# Editing a minibinder against a McjB domain protein

The surface this binder covers combines several strands, neighbouring loops with hydrophobic side chains, and a helical patch bearing a histidine and an arginine. It belongs to a microcin J25-processing protein McjB C-terminal domain-containing protein from Actinomycetes.

Target sequence: MKARATALVKPAGNTFSGLPAAFSVLVAKVLGRQSPHRIRRVLTAVSRGARPATLAEAEAAHRAVLGSSVMMAGDGCLPRSIAVALLCRLRGRWPTWHVGAQIHPFRAHSWVVAEGVAVGETGDMSRWKSLITVGSQGDPR

Starting binder, 63 residues: MSKEEKEFLIEFLEFYKKNSGKMPKSHEELEKELKEGKEVDEERVEDFVWDIYKYAKKNGKAF

A model of the two together, with the target as the first chain:
């Protein structure tokens, strides 16, 4: 069975991205421990005023997050997707943030989308249903 | 809520019932409301969504 989205190969020292990625990772880990209502509310508020991220911007943020923390490569999709969104926000942008699931087979996942593309995902995303969404402009749909 | 979304949630609720071995009262009520076409409590939906995620994480299925 192929790994779905964000099934990560541990990065072998990707491009150094510096302190903004490390900061985003730290904040995302703290936020990821909060209740779902609080996570959604905070991300909605933080996304206000940001322009939609391009695919290139979201992909760069994704690589930077993975490069700044080995734990993000293996530690779970929720803190990782939050870190990617927060790093984009520090750069004035926002990708669409998702938490979702599929049944056949049962999996849960969190990811970001830019320009209609699920960033850093290698599998078939058509089976995933988004259950919580925070897009640019702060209106989760 | 679209018909497709309701059917999807019902499918997840049945999966949860069968595989977790328990079904909290709030989730039973959500399923009943969905099947009867009644107005659905959005907070109850979100609580269930979070339980699905936590269940997946506990069983090594959150990726």
């Amino acid at each position: 069975m192929k790994a779905r989205a964000t099934a990560l190969v541990k990065p072998a020292g990707n491009t150094f991205s510096g302190l903004p990625a490390a900061f985003s990772v730290l904040v995302a880990k703290v936020l990821g421990r909060q209740s779902p209502h609080r996570i959604r509310r905070v991300l909605t508020a933080v996304s206000r005023g940001a322009r939609p991220a391009t695919l290139a911007e979201a992909e760069a943020a994704h690589r930077a997050v993975l490069g700044s923390s080995v734990m993000m490569a293996g530690d779970g999709c929720l803190p990782r997707s939050i870190a990617v969104a927060l790093l984009c926000r520090l750069r004035g942008r926002w990708p669409t943030w998702h938490v979702g699931a599929q049944i056949h087979p049962f999996r849960a996942h969190s990811w970001v989308v830019a320009e209609g593309v699920a960033v850093g995902e290698t599998g078939d995303m058509s089976r995933w249903k988004s259950l919580i969404t925070v897009g640019s402009q702060g209106d989760p749909r | 809520m679209s018909k497709e979304e309701k059917e999807f949630l019902i499918e997840f609720l049945e999966f949860y019932k069968k595989n977790s071995g328990k079904m909290p009262k709030s989730h039973e009520e959500l399923e009943k409301e969905l099947k009867e076409g009644k107005e659905v409590d959005e907070e109850r939906v979100e609580d269930f969504v979070w339980d699905i995620y936590k269940y997946a994480k506990k069983n090594g299925k959150a990726f």

The binder meets this surface with its first helix, its third helix and its C-terminal loop. Every structure and binding outcome here is computed rather than measured. All edits are to the binder, and target residues are marked as such. Each mutant is compared with the working design, the best so far, which is initially the starting binder.

## Phe12→Arg + Glu46→Lys + Lys61→His

What do Arg12, Lys46 and His61 do to binding? Predicted binding becomes far weaker, and no reliable pose emerges. Phe12 lies against target Ala101, Gln102, Ile103 and Phe106, Glu46 forms a salt bridge with target Arg40, and Lys61 touches target Phe106 and Arg107. Positive charges in a largely hydrophobic patch and beside an arginine are plausible causes, though neither is isolated.

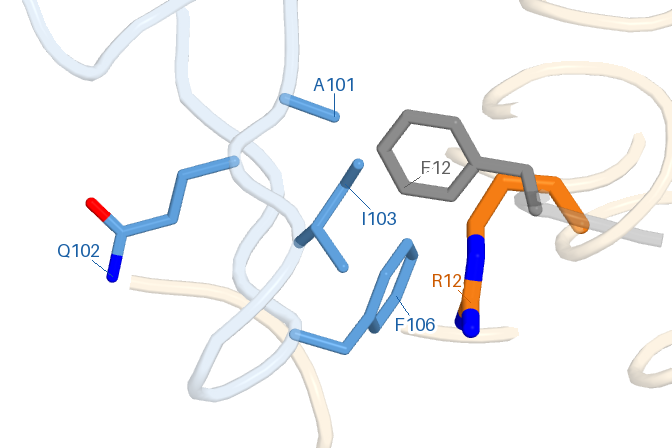
Phe12→Arg beside target Ala101, Gln102, Ile103 and Phe106, with the old side chain gray, the new one orange and target residues blue. Dashes in these pictures mark polar contacts in a single prediction; the text follows the consensus of the predictions, so the two can differ.

## Phe15→Tyr + Trp50→Val + Ala56→Met

Do Tyr15, Val50 and Met56 make this a weaker binder? Yes, it is predicted to be weaker, and its placement is uncertain. Originally Phe15 and Ala56 both touch target Phe106, while Trp50 rests on target Pro36. Added bulk may crowd the former site, and valine may underfill the latter.

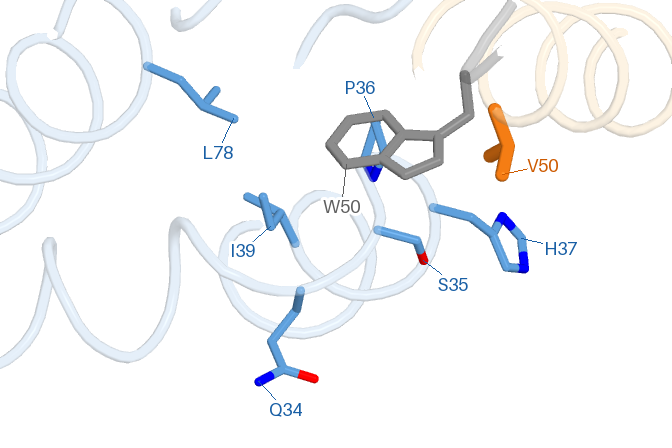
Trp50→Val near target Ser35, Pro36 and His37.

## Phe8→Leu + Glu11→Asp + Phe63→Glu

Would you expect Leu8, Asp11 and Glu63 to loosen the binder's hold? No, the modelled hold is about the same, and the edits are not kept. Leu8 preserves contact with target Lys129 and Leu131, while the shorter Asp11 loses a hydrogen bond to target His104. Glu63 trades packing against target Arg107 for His109 and Trp128. Gains and losses may cancel.

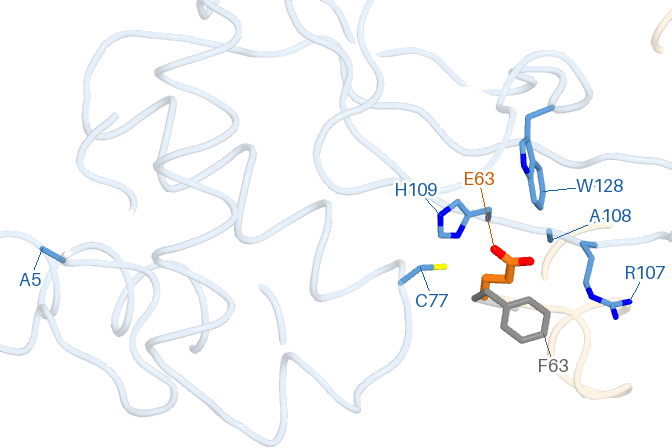
Phe63→Glu among target Cys77, Arg107, His109 and Trp128.

## Glu46→Asp + Tyr53→Phe + Phe63→Val

What consequence do Asp46, Phe53 and Val63 have for binding? Predicted binding becomes stronger, and this becomes the working design. Asp46 keeps the hydrogen bond to target His37 and the salt bridge to target Arg40, which binder Glu42 now also pairs with. Without its hydroxyl, ring 53 leaves target Leu78 for Val99 and His109. Val63 nestles against target Arg107, His109 and Trp128. The smaller side chains may fit more closely, but no single edit can be credited.

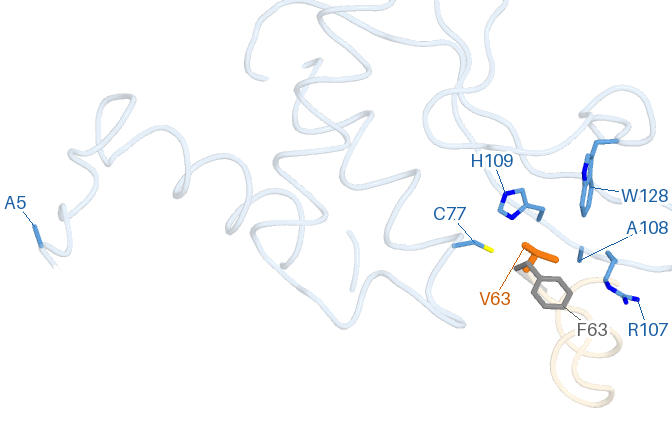
Phe63→Val among target Arg107, His109 and Trp128.

## Val49→Glu

Does Val49→Glu make this a weaker binder? Yes, weaker in the prediction. Val49, on the third helix, touches target Leu131 and Ile132, whereas glutamate retains only the leucine. A carboxylate probably gives up water here without finding a compensating partner.

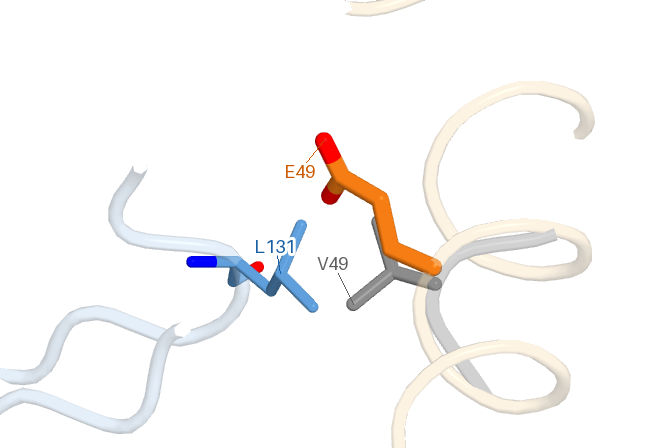
Val49→Glu beside target Leu131, with the old binder laid onto the new pose.

## Phe8→Ala + Val49→Leu + Phe53→His

Would you expect Ala8, Leu49 and His53 to loosen the hold? Yes, the computed hold loosens greatly, leaving no dependable pose. All three original residues lie against target strands, with Phe53 meeting target Val99, Ala108 and His109. Shrinking one, enlarging another and making the third polar may spoil that packing.

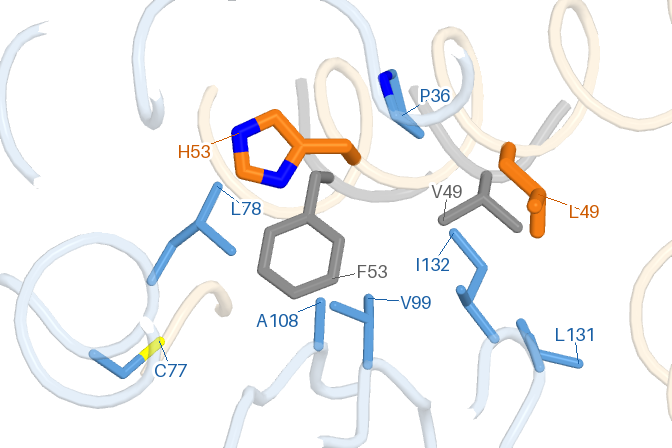
Val49→Leu + Phe53→His near target Val99, Ala108, Leu131 and Ile132.

## Leu9→Ile + Phe12→Gln + Phe53→Ala

How do Ile9, Gln12 and Ala53 affect binding? It is predicted to become far weaker, with no settled placement. Leu9 only grazes target Leu131, while Phe12 and Phe53 seat the first and third helices on the target. Losing those rings seems the likelier cause.

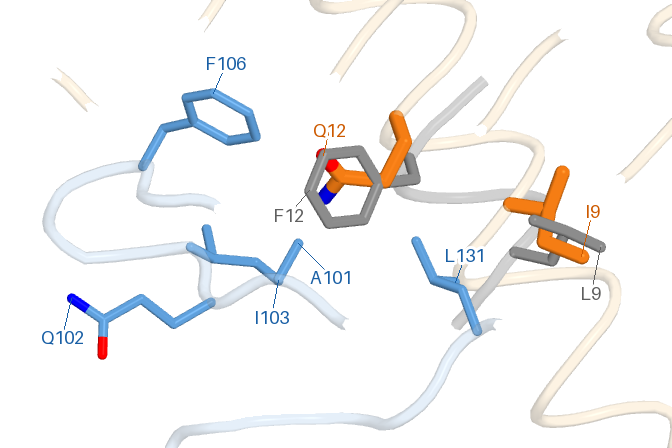
Phe12→Gln + Leu9→Ile near target Ile103, Phe106 and Leu131.

## Asp46→Ser

Does Asp46→Ser weaken the binder? Yes, modelled binding is weaker. Serine hydrogen-bonds to target Arg40 but gives up the salt bridge and the hydrogen bond to target His37. A neutral hydroxyl appears to be an incomplete substitute for the acid.

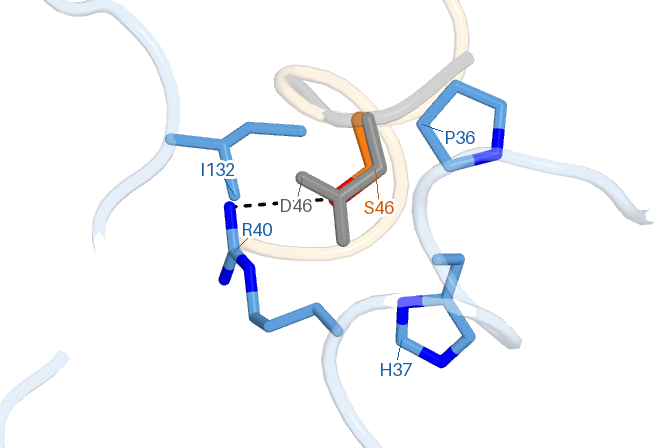
Asp46→Ser beside target His37 and Arg40.

## Glu4→Arg + Val49→Met + Lys61→Arg

Should Arg4, Met49 and Arg61 loosen the hold? Yes, the predicted hold is far looser, and the pose is unresolved. Glu4 has no lasting target contact. Methionine may be too long for valine's place against target Leu131 and Ile132, and position 61 keeps a positive charge that previously lay near target Arg107. The effects cannot be separated.

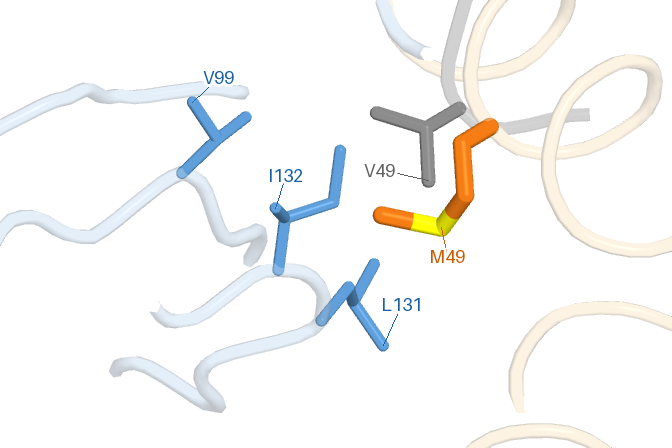
Val49→Met near target Val99, Leu131 and Ile132.

## Ala56→Ile

What does Ala56→Ile do to binding? Computed binding becomes far weaker, without a trustworthy pose. Alanine's methyl group, on the third helix, sits against target Phe106. The result suggests too little room there for a large, branched side chain.

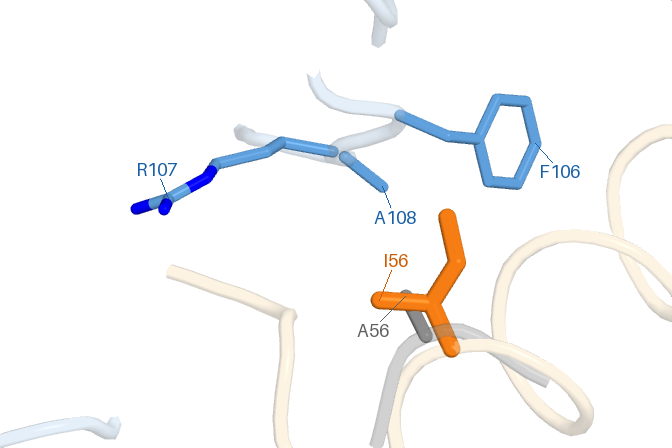
Ala56→Ile beside target Phe106, Arg107 and Ala108.

## Asp46→Phe

Does Asp46→Phe make a weaker binder? Yes, according to the prediction. The ring touches target His37, Arg40 and Ile132, and binder Asp47 and Trp50 gain contacts, but the hydrogen bond and salt bridge from position 46 vanish. As with serine, the missing carboxylate seems to matter most.

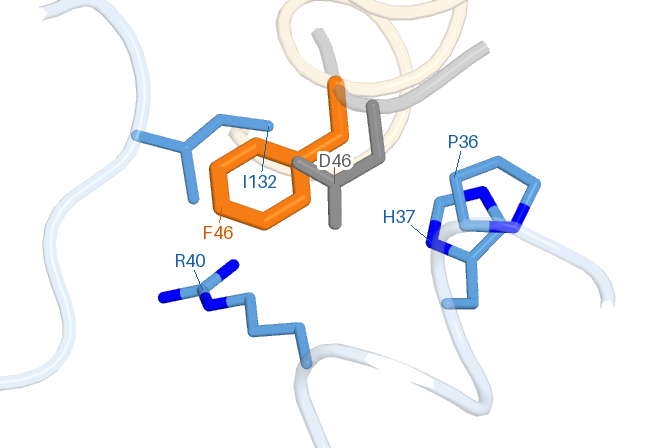
Asp46→Phe near target His37, Arg40 and Ile132.

## Ala56→Val

Would you expect Ala56→Val to loosen the hold? Yes, the modelled hold loosens. Valine reaches target Arg107 as well as Phe106, but binder Lys61 loses its packing on both, along with its backbone hydrogen bond to target Ala108. The extra bulk probably displaces the binder's loop, consistent with the greater penalty for isoleucine.

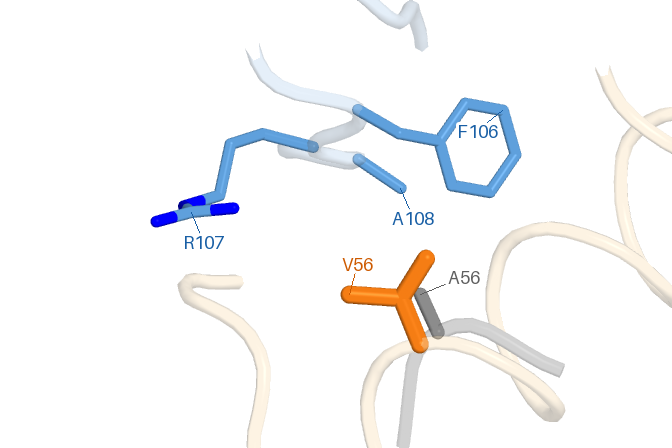
Ala56→Val beside target Phe106, Arg107 and Ala108.

## Met1→Arg + Phe15→Leu + Glu43→Lys

What consequence do Arg1, Leu15 and Lys43 have? Predicted binding becomes weaker. Leu15 keeps target Ile103 but loses Phe106, and Lys43 loses contact with target His37. Position 1, previously free, hydrogen-bonds to the backbone of target Leu131 but brings positive charge near target Arg40. Any of these edits could contribute.

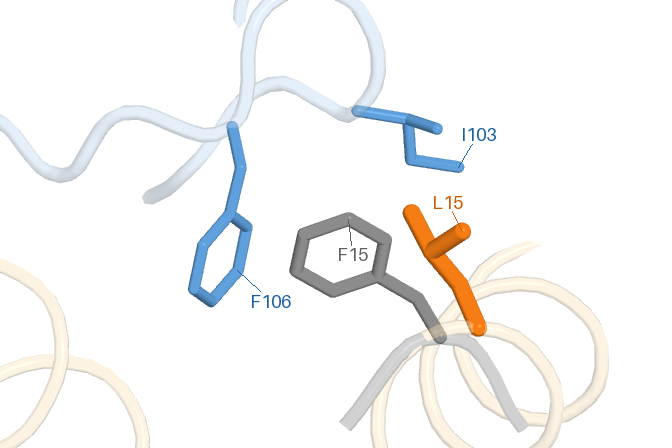
Phe15→Leu beside target Ile103 and Phe106.

## Ala62→Val

Does Ala62→Val make this a weaker binder? No, a stronger one is predicted, and Val62 joins the working design. In the terminal loop, alanine only brushes target Ala108, and valine brushes target Cys77 too. Such light contacts do not really explain the gain.

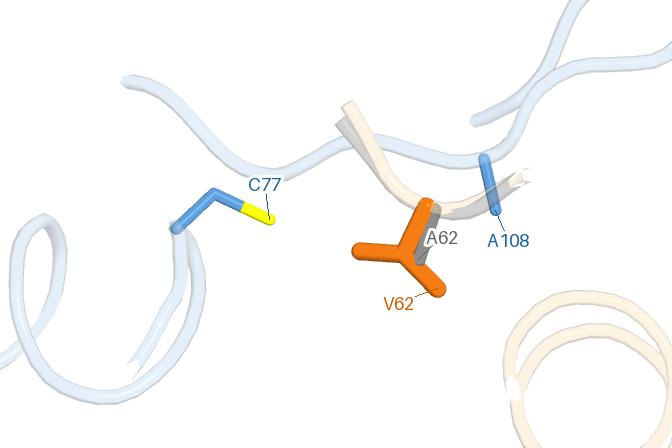
Ala62→Val near target Cys77 and Ala108.

## Phe8→Val

Would you expect Phe8→Val to loosen the hold? No, the computed hold tightens, and the edit is carried forward. This first-helix position still touches target Lys129 but loses Leu131, while binder Trp50 leaves target Ser35. The ring is apparently dispensable, although these losses do not account for the improvement.

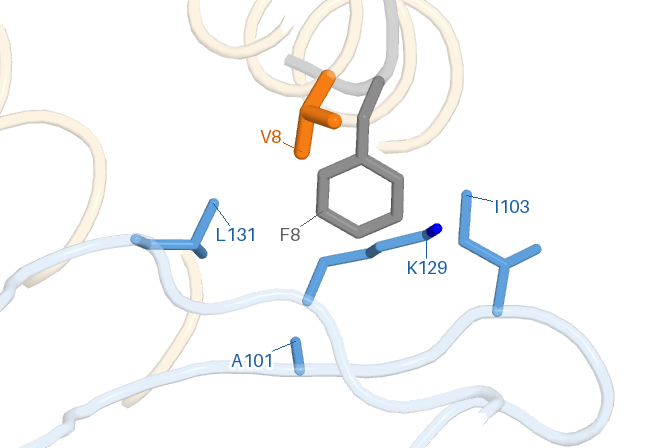
Phe8→Val near target Lys129 and Leu131.

## Glu43→Arg

How does Glu43→Arg affect binding? Predicted binding becomes stronger, so Arg43 enters the working design. Both side chains lie against target His37. Further along the third helix, Val49 gains contact with target Pro36 and Trp50 regains target Ser35, which suggests that the helix settles more favorably.

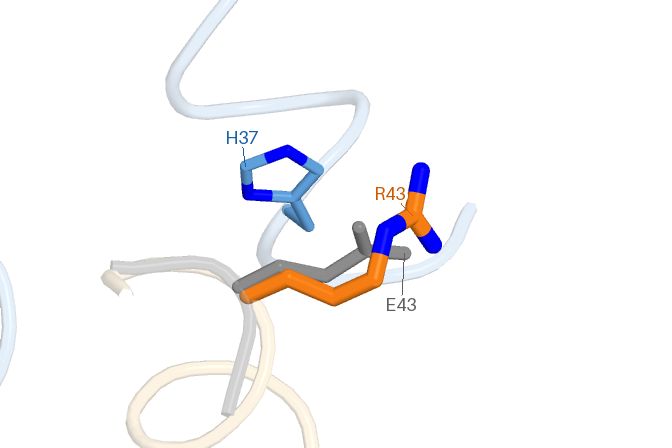
Glu43→Arg beside target His37.

## Phe12→Ser

Does Phe12→Ser weaken the binder? Yes, modelled binding is weaker. Phe12 now spans target Ala101, Gln102, Ile103, Lys129 and Leu131, whereas serine scarcely reaches the patch. Binder Phe15 also loses target Ile103. A small polar group probably cannot replace the ring's broad hydrophobic cover.

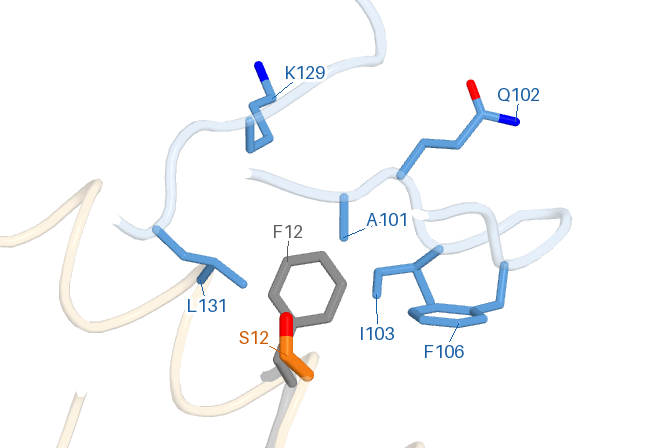
Phe12→Ser among target Ala101, Ile103, Lys129 and Leu131.

## Lys6→Arg + Phe12→Ser + Trp50→Phe

Should Arg6, Ser12 and Phe50 loosen the hold? Yes, the predicted hold loosens greatly. Ser12 again leaves its patch nearly untouched, and Phe50 keeps target Pro36 but loses Ser35. Position 6 makes no lasting contact either way. The drop exceeds that for Ser12 alone, so the smaller ring at 50 may add to the cost, despite a new salt bridge from binder Glu4 to target Lys129.

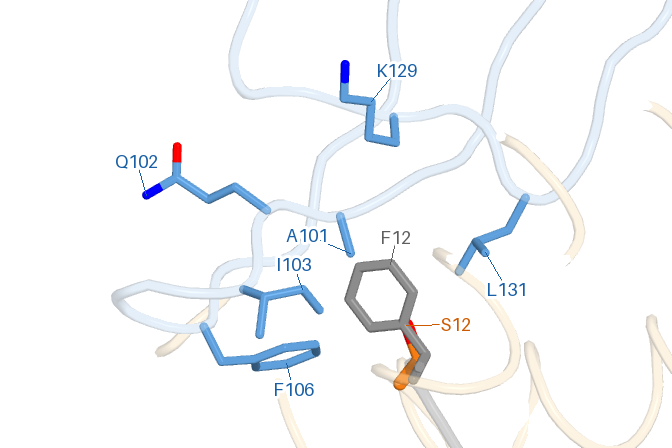
Phe12→Ser near target Ala101, Ile103 and Leu131.

## Val8→Asp

What consequence does Val8→Asp have for binding? Essentially none is predicted, and Val8 stays. Both residues touch target Lys129, and aspartate forms no salt bridge with it. The position seems to tolerate quite different chemistry.

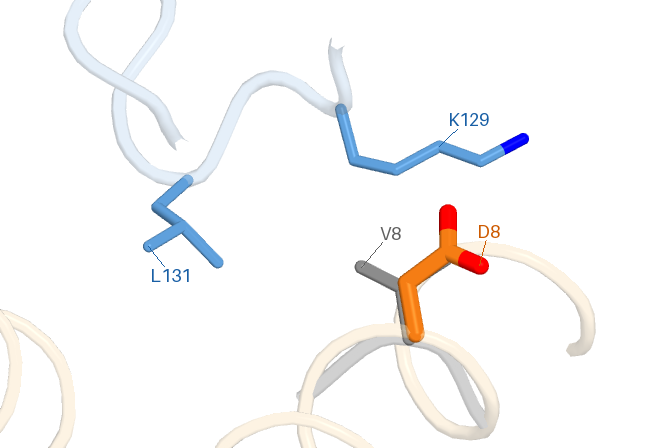
Val8→Asp near target Lys129 and Leu131.

## The edits taken together

The best design carries Phe8→Val + Glu43→Arg + Glu46→Asp + Tyr53→Phe + Ala62→Val + Phe63→Val. It is predicted to bind far better than the starting binder, with a confidently modelled interface.

Final sequence: MSKEEKEVLIEFLEFYKKNSGKMPKSHEELEKELKEGKEVDERRVDDFVWDIFKYAKKNGKVV

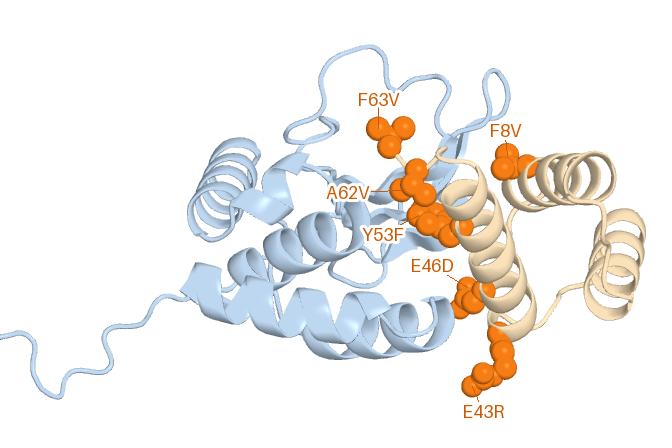
The final complex, with the target pale blue, the binder pale orange and side chains that differ from the start as orange spheres.

## What this target wants from a binder

The predictions favor a hydrophobic interface with an acidic anchor. Single edits support a large nonpolar side chain at binder position 12, covering target Ile103 and Leu131, and a carboxylate at 46, facing target His37 and Arg40. They also favor nonpolar valine at 49 and small alanine at 56, against target Phe106.

Combined edits suggest, less directly, keeping Phe15, Trp50, Phe53 and Val63, with the terminal loop's backbone hydrogen-bonded to target Ala108. Val8, Arg43 and Val62 each improve predicted binding for less evident reasons, and aspartate serves about as well at 8.

The predictions argue against enlarging position 56, putting an acid at 49, removing the acid at 46, or replacing Phe12 with a polar residue.